# Substitutions in an antibody Fv against single-stranded DNA-binding protein

The target is single-stranded DNA-binding protein from Gammaproteobacteria.

Target sequence: MAQRGVNKVILIGTLGQDPEIRYIPNGGAVGRLSIATNESWRDKQTGQQKEQTEWHKVVLFGKLAEIASEYLRKGSQVGTVANSR

Starting Fv, with heavy (HC) and light (LC) chains each numbered sequentially: VH: EVKLEESGGGLVQPGGSMKLSCAASGFTFSEHQMDWVRQSPEKGLEWVAEIESKRLGGATNYAESVKGRFTISRDDSRSVVYLQMNNLKPEDTGIYYCTGRRNRYWGQGTTLTVSS VL: DIVLTQSPASLAVSLGQRATISCRASESFINSLFNAINWFQQKAGQPPKFLIYAASNLASGVPARFSGSGSGTDFSLIIHPVEEDDTAVYFCQQLISDPPTFGGGTKLEIK

Predicted structure:
């Protein structure tokens, strides 16, 4: 059986609110994002289309937190589609 | 309407000094990072310096080519960002843009020429 | 430093057609929360104008005929349909890795 490598993480989501950011002296910026993701699939047992919204709390540090606070807003799309194959 | 207006450019001899100013309006200046970006035919667009908002630590960073020679500062009460440039070199020649919100807002630029 | 290589260096596109401008990063952004590639438009005698942030989000006031995509090392700016007013140089920029860097620009002309 072939080695299964790290599978892709597909995270394309939308901010549910503006980023929260604060500065911790000597620790840099800390930002929090609330990201909604939607997935759909066909249920093999019922044949029905299924949809699911998941909420992710993401914490950012340093420069990325600063950039997020400057650029992102409620409704901004974020994430990277990466294929392991 | 966001406005960024640079001033202070001109002709200067190598080894000289120049101070650029940028007056900002139309946004909450004190809450945002300000940057200087320069443009020349030889190097294109080149980030020069940044200064973060005081609330987020007020950190400054510089391009390696200007480190030790340039100093960025801000005056939040006047909504002005400055770039003090010392020991100027011909390769510093270009149009200097003041930018806000991590290059989201751009001024019209001021031209610096370093030539003997 | 991350080098952003734009291609082509210039292109000419007929009115109403599609223009595609590529930006390739010397290192991957796969682990970035958002693809921190911005796009700018610069018309002759003017400063750069902010068009697209985080690879695919339109800046305020930018017409829907502009779009951006990409991930990893490969990013694109697409203009469809191309209009006369789109004659400009287009730059990509990355903000994740210090120092921030710009691509060399792509000149778009309307035939």
């Amino acid at each position: 059986m072939a080695q299964r490598g790290v599978n892709k993480v597909i995270l394309i989501g939308t901010l549910g609110q503006d980023p929260e950011i604060r500065y911790i002296p000597n620790g840099g910026a800390v930002g929090r994002l609330s990201i909604a993701t939607n997935e759909s699939w066909r249920d093999k047992q019922t044949g029905q289309q299924k949809e699911q919204t998941e909420w992710h709390k993401v914490v950012l540090f340093g420069k990325l937190a600063e950039i997020a606070s400057e650029y992102l807003r409620k409704g901004s799309q974020v994430g990277t589609v990466a294929n392991s194959r | 309407e966001v406005k960024l207006e640079e001033s202070g450019g001109g002709l200067v001899q190598p080894g000289g000094s120049m101070k650029l100013s940028c007056a900002a309006s139309g946004f909450t200046f004190s809450e945002h990072q300000m940057d200087w970006v320069r443009q020349s035919p030889e190097k294109g667009l080149e980030w020069v310096a940044e200064i973060e908002s005081k609330r987020l630590g007020g950190a400054t960073n510089y391009a390696e080519s200007v480190k030790g020679r340039f100093t960025i500062s801000r005056d939040d009460s006047r909504s002005v960002v400055y770039l003090q440039m010392n020991n100027l070199k011909p390769e510093d020649t270009g149009i200097y843009y003041c930018t806000g919100r991590r290059n989201r807002y751009w001024g019209q630029g001021t031209t610096l020429t370093v030539s003997s | 430093d991350i080098v952003l290589t734009q291609s082509p260096a210039s292109l000419a596109v007929s009115l109403g057609q599609r223009a595609t401008i590529s930006c390739r990063a010397s290192e991957s952004f796969i682990n970035s929360l958002f693809n921190a590639i911005n796009w700018f438009q610069q018309k002759a005698g003017q400063p750069p104008k902010f068009l697209i942030y985080a690879a695919s989000n339109l800046a305020s006031g930018v017409p829907a005929r502009f779009s951006g995509s990409g991930s990893g090392t490969d990013f694109s700016l697409i203009i469809h349909p191309v209009e006369e007013d789109d004659t400009a140089v287009y730059f990509c920029q990355q903000l994740i890795s210090d120092p921030p860097t710009f691509g060399g620009g792509t000149k778009l002309e309307i035939k």

All structures and binding effects here are computed estimates that only experiments could confirm.

## LC p.Asp98Asn

Q: What is the expected binding outcome of LC p.Asp98Asn?

A: Probably unchanged binding, so the starting design remains the baseline. In CDR-L3, Asp98 forms a salt bridge with target Lys63. Neutral asparagine hydrogen-bonds to that lysine and rests against it, apparently an even trade.

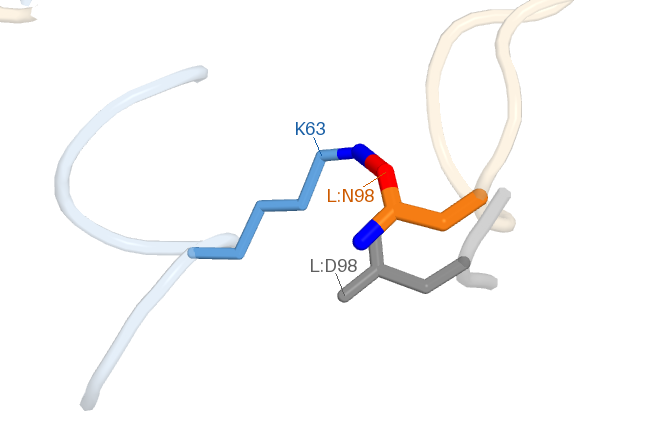
LC p.Asp98Asn beside target Lys63, with the old side chain gray, the new one orange and the target blue. The close-ups each come from a single predicted structure, whose polar contacts are dashed; the text goes by what most predictions agree on, which may be fewer bonds.

## HC p.His32Lys, p.Arg55Gly and p.Leu56Met

Q: Would HC p.His32Lys, p.Arg55Gly and p.Leu56Met make the binder better?

A: Probably not; the variant looks worse and is dropped. In the baseline, HC His32 hydrogen-bonds to target Glu70, HC Arg55 grazes target Ile21 and Tyr23, and HC Leu56 leans on Ile21. The variant cannot be placed reliably, so contacts cannot show which substitution hurts.

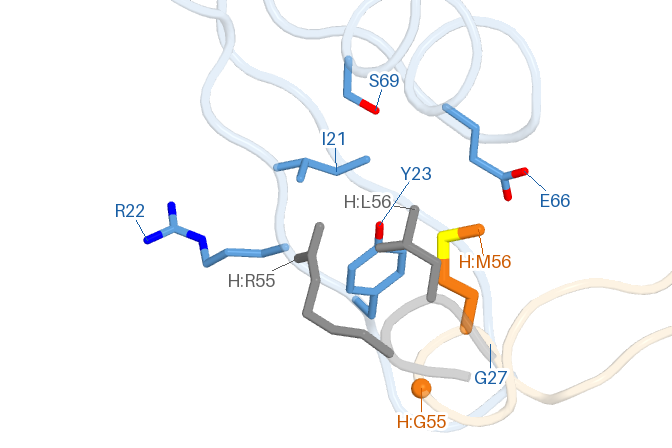
HC p.Leu56Met and p.Arg55Gly near target Ile21, Tyr23 and Glu66.

## LC p.Leu33Phe, p.Phe34His and p.Ile96Phe

Q: Is binding gained or reduced with LC p.Leu33Phe, p.Phe34His and p.Ile96Phe?

A: Reduced, by prediction, and the baseline stays. LC Leu33 and Phe34 cover a hydrophobic target patch including Val58, Leu60, Leu64 and Ile67, with LC Ile96 at its edge. Polar histidine or the added bulk may fit poorly there, but the variant's pose is uncertain.

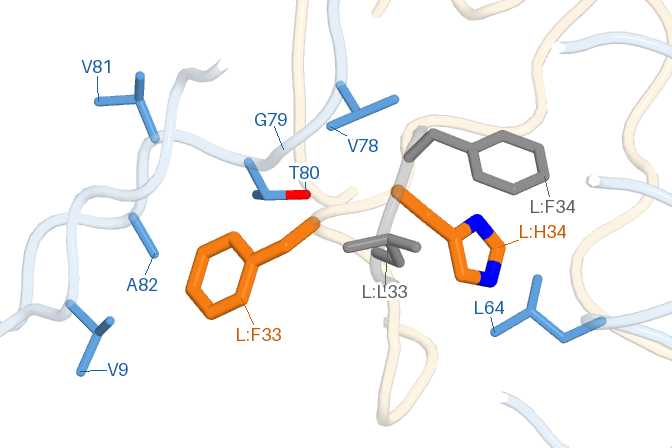
LC p.Leu33Phe and p.Phe34His, overlaid on the baseline pose near target Leu64 and Val78.

## HC p.Arg102Tyr and p.Arg104Tyr, LC p.Pro100Trp

Q: If the binder carried HC p.Arg102Tyr and p.Arg104Tyr with LC p.Pro100Trp, would binding get stronger?

A: No, predicted binding stays about the same, and none is kept. HC Tyr102 retains arginine's packing along the target helix without putting a positive charge near target Lys63, which LC Trp100 now touches. However, HC Tyr104 loses the hydrogen bond to target Tyr71's backbone. Gains and losses may cancel.

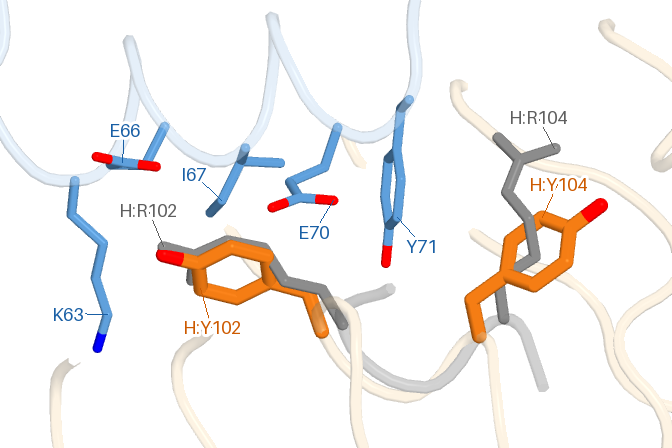
HC p.Arg102Tyr and p.Arg104Tyr beside target Lys63, Glu66, Glu70 and Tyr71.

## HC p.Leu56Met

Q: Does HC p.Leu56Met sacrifice binding strength?

A: No, predicted strength improves, making this the baseline. In CDR-H2, leucine contacts only target Ile21. With methionine the pose shifts: the residue nestles among target Tyr23, Gly28, Ala29, Gly62 and Glu66, and its backbone hydrogen-bonds to Gly28. The longer, flexible side chain seems to fit well enough to outweigh losing HC His32's contacts with target Glu70. Its earlier setback therefore probably involves the accompanying substitutions.

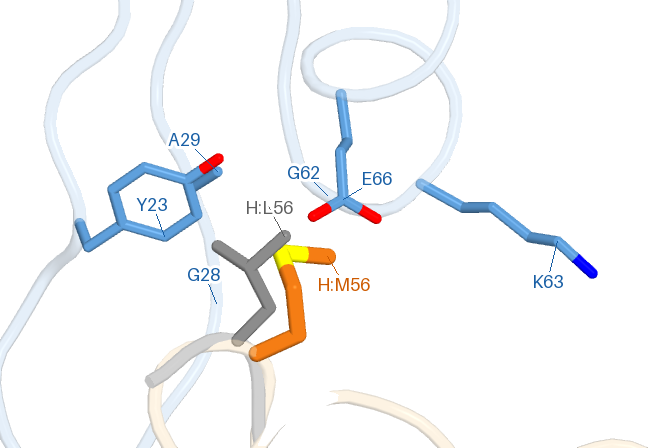
HC p.Leu56Met near target Tyr23, Gly28 and Glu66, with the old binder overlaid on the new pose.

## LC p.Ser32Thr

Q: What is the expected binding outcome of LC p.Ser32Thr?

A: Probably unchanged binding, so serine stays. This CDR-L1 position loses its backbone hydrogen bond to target Thr80, while LC Tyr53 gains a hydrogen bond to target Arg73, perhaps compensating.

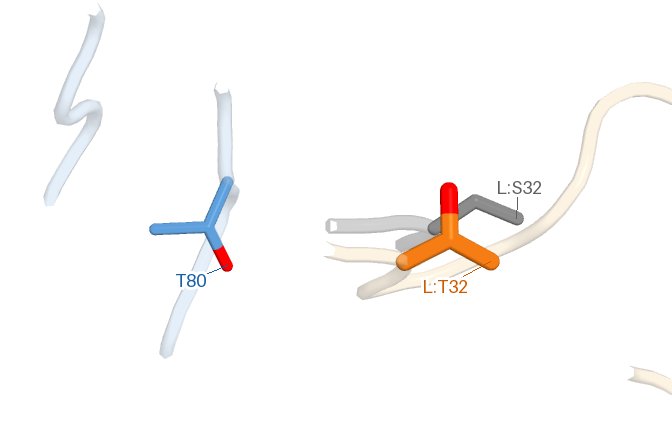
LC p.Ser32Thr beside target Thr80.

## HC p.Arg101Gly

Q: Would HC p.Arg101Gly make the binder better?

A: Probably, yes, and it joins the baseline. In the current pose this CDR-H3 arginine has no lasting target contact, and glycine only skims target Glu70 and Tyr71. Its neighbours change more: the salt bridge to Glu70 passes from HC Arg102 to HC Arg104, Arg102 settles against Tyr71, and HC His32 regains its hydrogen bond to Glu70. Removing a bulky side chain plausibly frees the loop to rearrange.

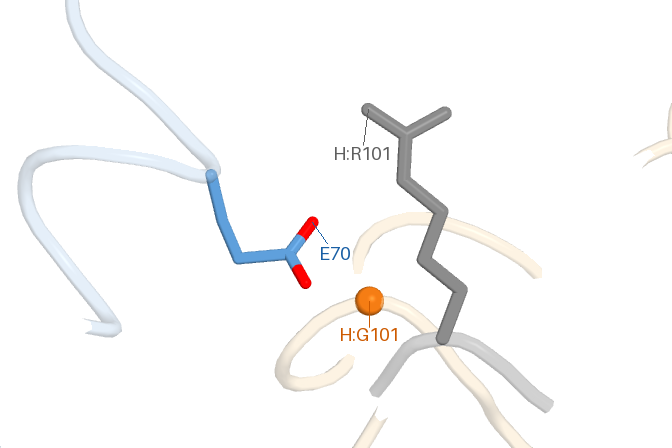
HC p.Arg101Gly beside target Glu70.

## HC p.Gly101Pro

Q: Is binding gained or reduced with HC p.Gly101Pro?

A: Reduced, as modelled, so glycine stays. Proline makes no stable target contact, the salt bridge to target Glu70 reverts to HC Arg102, and HC Arg104 comes off target Tyr71. The rigid ring may prevent a loop shape that glycine allows.

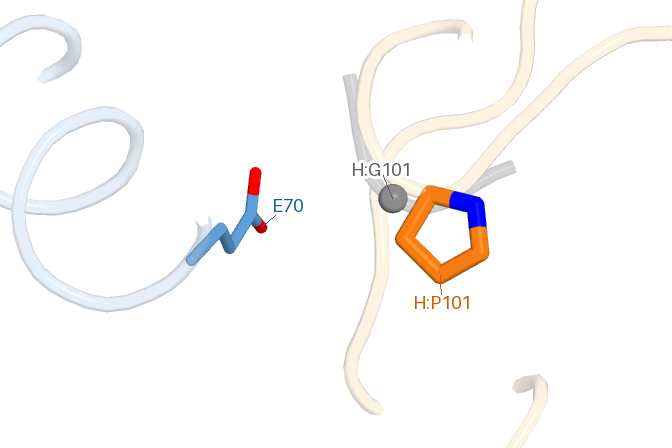
HC p.Gly101Pro beside target Glu70.

## HC p.Arg102Tyr

Q: If the binder carried HC p.Arg102Tyr, would binding get stronger?

A: Yes, it is predicted to, and tyrosine enters the baseline. Arginine forms a salt bridge with target Glu66 but sits near positively charged target Lys63. Tyrosine hydrogen-bonds to Glu66 and lies against it, keeping the contacts with target Lys63, Ile67 and Tyr71. A neutral ring probably suits this mixed surface by covering it without repulsion.

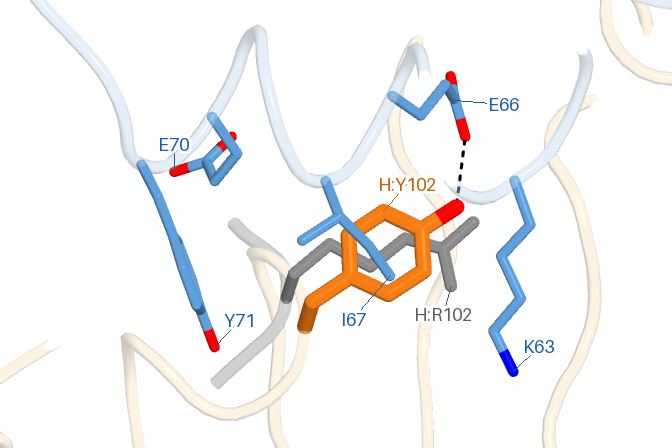
HC p.Arg102Tyr beside target Lys63, Glu66, Ile67 and Tyr71.

## LC p.Leu33Val

Q: Does LC p.Leu33Val sacrifice binding strength?

A: No, computed strength is preserved, and the baseline stands. The shorter valine loses target Leu60 but keeps target Val58 and the backbone hydrogen bond with target Gly79, which appear sufficient.

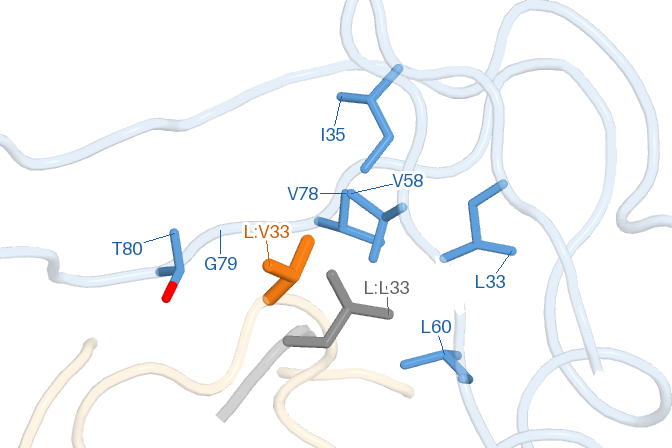
LC p.Leu33Val near target Val58, Leu60 and Gly79.

## HC p.Arg55Lys, LC p.Ile30Ser and p.Ser32Thr

Q: What is the expected binding outcome of HC p.Arg55Lys with LC p.Ile30Ser and p.Ser32Thr?

A: Probably unchanged binding, and none is adopted. HC Lys55 still rests on target Tyr23 but lacks arginine's hydrogen bonds to it and to target Gly28. LC position 30 remains peripheral, and LC Thr32 loses the backbone bond to target Thr80. These bonds seem to contribute little.

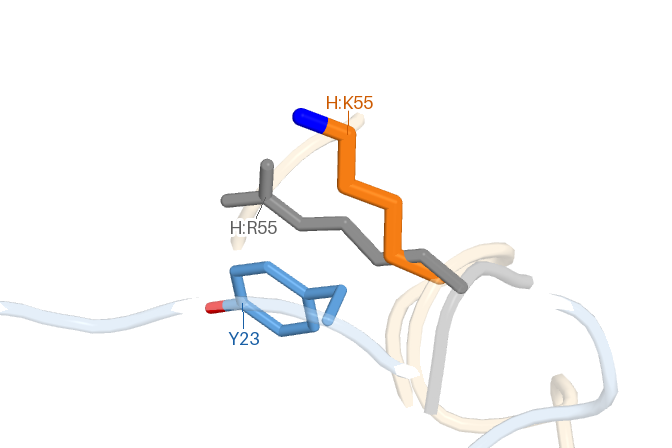
HC p.Arg55Lys beside target Tyr23.

## HC p.Arg104Asn

Q: Would HC p.Arg104Asn make the binder better?

A: Probably not; it looks far worse, so arginine stays. Arg104 holds target Glu70 through a salt bridge, packing and a hydrogen bond to its backbone. Short, neutral asparagine presumably cannot replace that grip, though the variant has no dependable pose to confirm this.

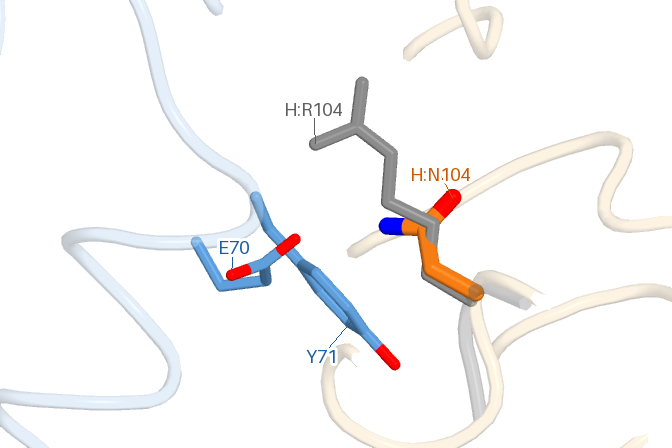
HC p.Arg104Asn, overlaid on the baseline pose near target Glu70 and Tyr71.

## HC p.Tyr102Asn and p.Arg104Ala, LC p.Phe34Tyr

Q: Is binding gained or reduced with HC p.Tyr102Asn and p.Arg104Ala plus LC p.Phe34Tyr?

A: Greatly reduced, by prediction, and all are discarded. The HC substitutions remove the ring lying on the target helix and the charge paired with target Glu70. The LC substitution adds a hydroxyl to a ring surrounded by hydrophobic target residues, including Leu72 and Val78. Each could hurt, but their effects are not separated and the pose is unresolved.

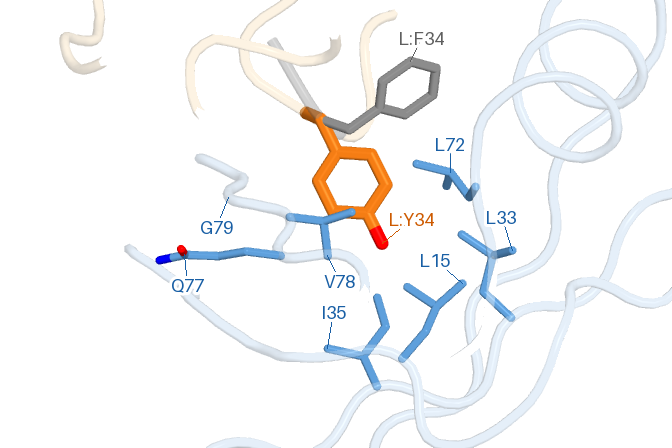
LC p.Phe34Tyr, overlaid on the baseline pose near target Ile35, Leu72 and Val78.

## LC p.Asn31Lys

Q: If the binder carried LC p.Asn31Lys, would binding get stronger?

A: No, modelled binding stays about the same, so asparagine remains. It only brushes target Thr80, Val81 and Ala82. Lysine brings a like charge near target Lys8, apparently at little cost on this fringe.

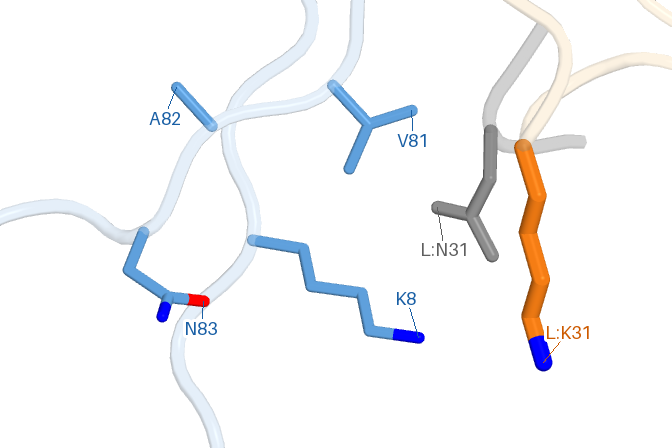
LC p.Asn31Lys near target Lys8, Val81 and Ala82.

## HC p.Gln33Glu and p.Arg55Gly, LC p.Tyr53Val

Q: Do HC p.Gln33Glu and p.Arg55Gly with LC p.Tyr53Val sacrifice binding strength?

A: Yes, predicted strength falls, and the baseline holds. HC Gly55 gives up target Tyr23, while HC Glu33 puts an acid near target Glu66. In the framework, LC Val53 still touches target Tyr71 but loses target Leu72 and the hydrogen bonds to target Arg73 and Ser76. Any of these may contribute.

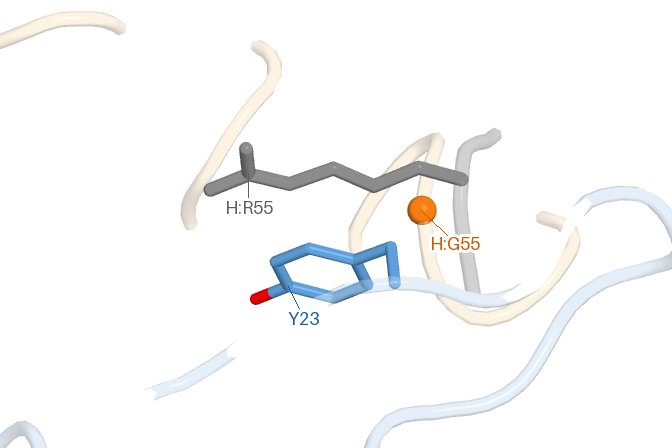
HC p.Arg55Gly beside target Tyr23.

## LC p.Ser97Thr

Q: What is the expected binding outcome of LC p.Ser97Thr?

A: Probably unchanged binding, and serine is retained. Neither residue at this CDR-L3 position consistently reaches the target, so the extra methyl group likely has nothing to engage.

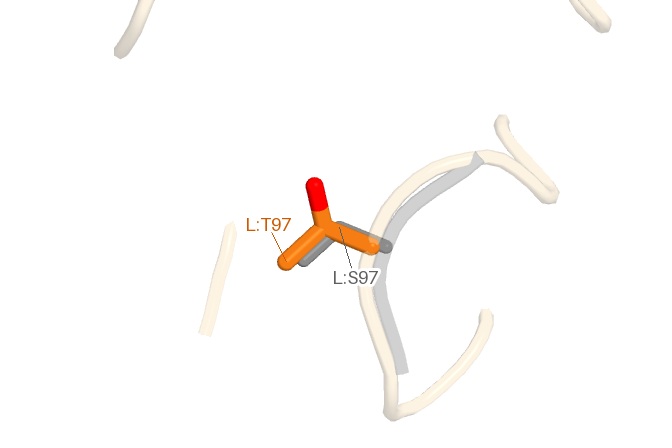
LC p.Ser97Thr, with no target residue close enough to draw.

## HC p.Arg104Lys, LC p.Leu33Val and p.Ala36Pro

Q: Would HC p.Arg104Lys with LC p.Leu33Val and p.Ala36Pro make the binder better?

A: Probably, yes, and all three join the baseline. HC Lys104 preserves arginine's interactions with target Glu70. LC Val33 trades target Leu60 for packing against target Val78, Gly79 and Thr80. LC Pro36 reaches target Leu64 and Ile67, where alanine makes no lasting contact. Fuller coverage of the hydrophobic patch may explain the gain, but valine alone looks neutral and neither other substitution is isolated.

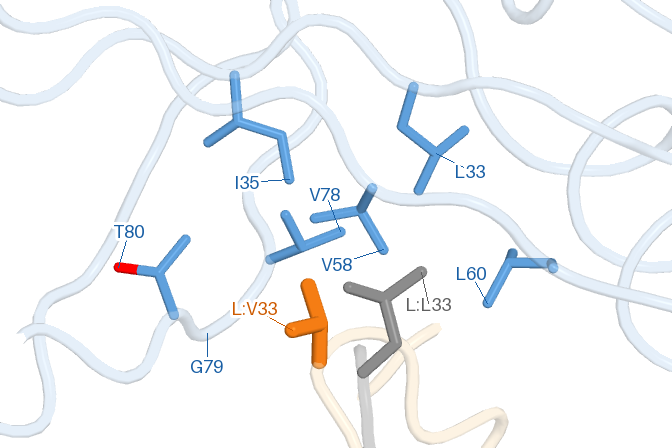
LC p.Leu33Val near target Val58, Val78, Gly79 and Thr80.

## HC p.Arg55Gln

Q: Is binding gained or reduced with HC p.Arg55Gln?

A: Neither; it is predicted to be about the same, so arginine stays. Glutamine still lies against target Tyr23 without the hydrogen bond, and HC Met56 loses its backbone bond to target Gly28. As with lysine, packing seems to be enough here.

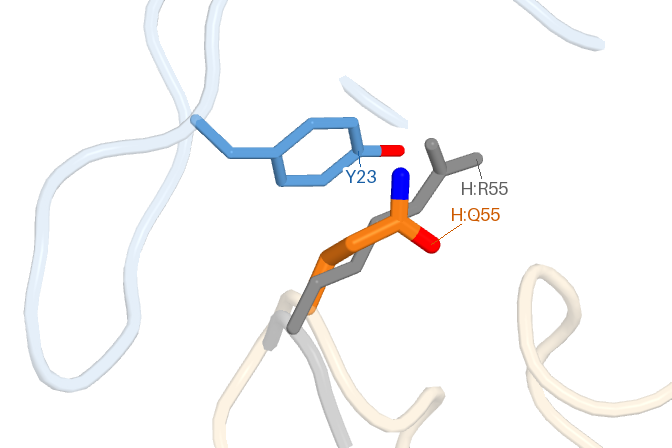
HC p.Arg55Gln beside target Tyr23.

## The resulting design

The best design carries HC p.Leu56Met, p.Arg101Gly, p.Arg102Tyr and p.Arg104Lys with LC p.Leu33Val and p.Ala36Pro. It is predicted to be far better than the start, with a confidently modelled interface.

Final sequence: VH: EVKLEESGGGLVQPGGSMKLSCAASGFTFSEHQMDWVRQSPEKGLEWVAEIESKRMGGATNYAESVKGRFTISRDDSRSVVYLQMNNLKPEDTGIYYCTGGYNKYWGQGTTLTVSS VL: DIVLTQSPASLAVSLGQRATISCRASESFINSVFNPINWFQQKAGQPPKFLIYAASNLASGVPARFSGSGSGTDFSLIIHPVEEDDTAVYFCQQLISDPPTFGGGTKLEIK

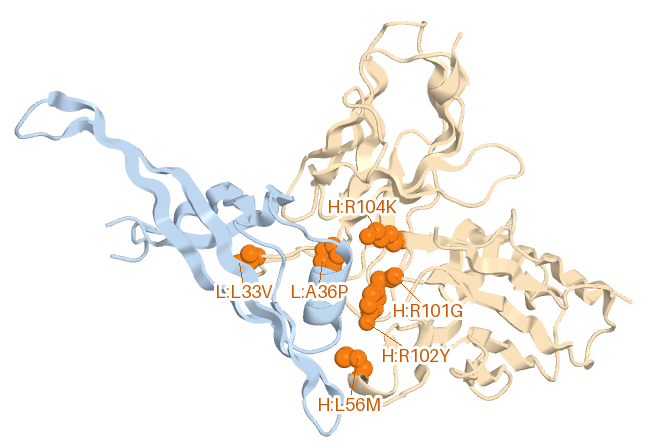
The final complex, with the target pale blue, the binder pale orange and side chains differing from the start as orange spheres.

## What this target wants from a binder

The predictions favor a binder that surrounds the target helix from Lys63 to Tyr71. They prefer tyrosine to arginine at HC 102, flexible glycine at HC 101, and a long, positive side chain at HC 104 once the loop lets it pair with target Glu70. Methionine at HC 56 fits between the helix and target Tyr23, Gly28 and Ala29.

On the light chain, they favor nonpolar Val33, Phe34 and Pro36 over the target patch around Val58, Leu64 and Ile67. LC Asn38, Phe50, Tyr53 and Leu95 enclose target Tyr71, while HC Glu50 and LC Asp98 pair with target Lys63. The substitutions tried at LC 30 to 32, 97 and 98 make little predicted difference, as do lysine and glutamine at HC 55.

The predictions argue against proline at HC 101 and a short, neutral residue at HC 104. They also suggest caution with polar rings at LC 34, glycine at HC 55 and smaller replacements for HC Tyr102 or LC Tyr53, although that evidence comes only from combined substitutions.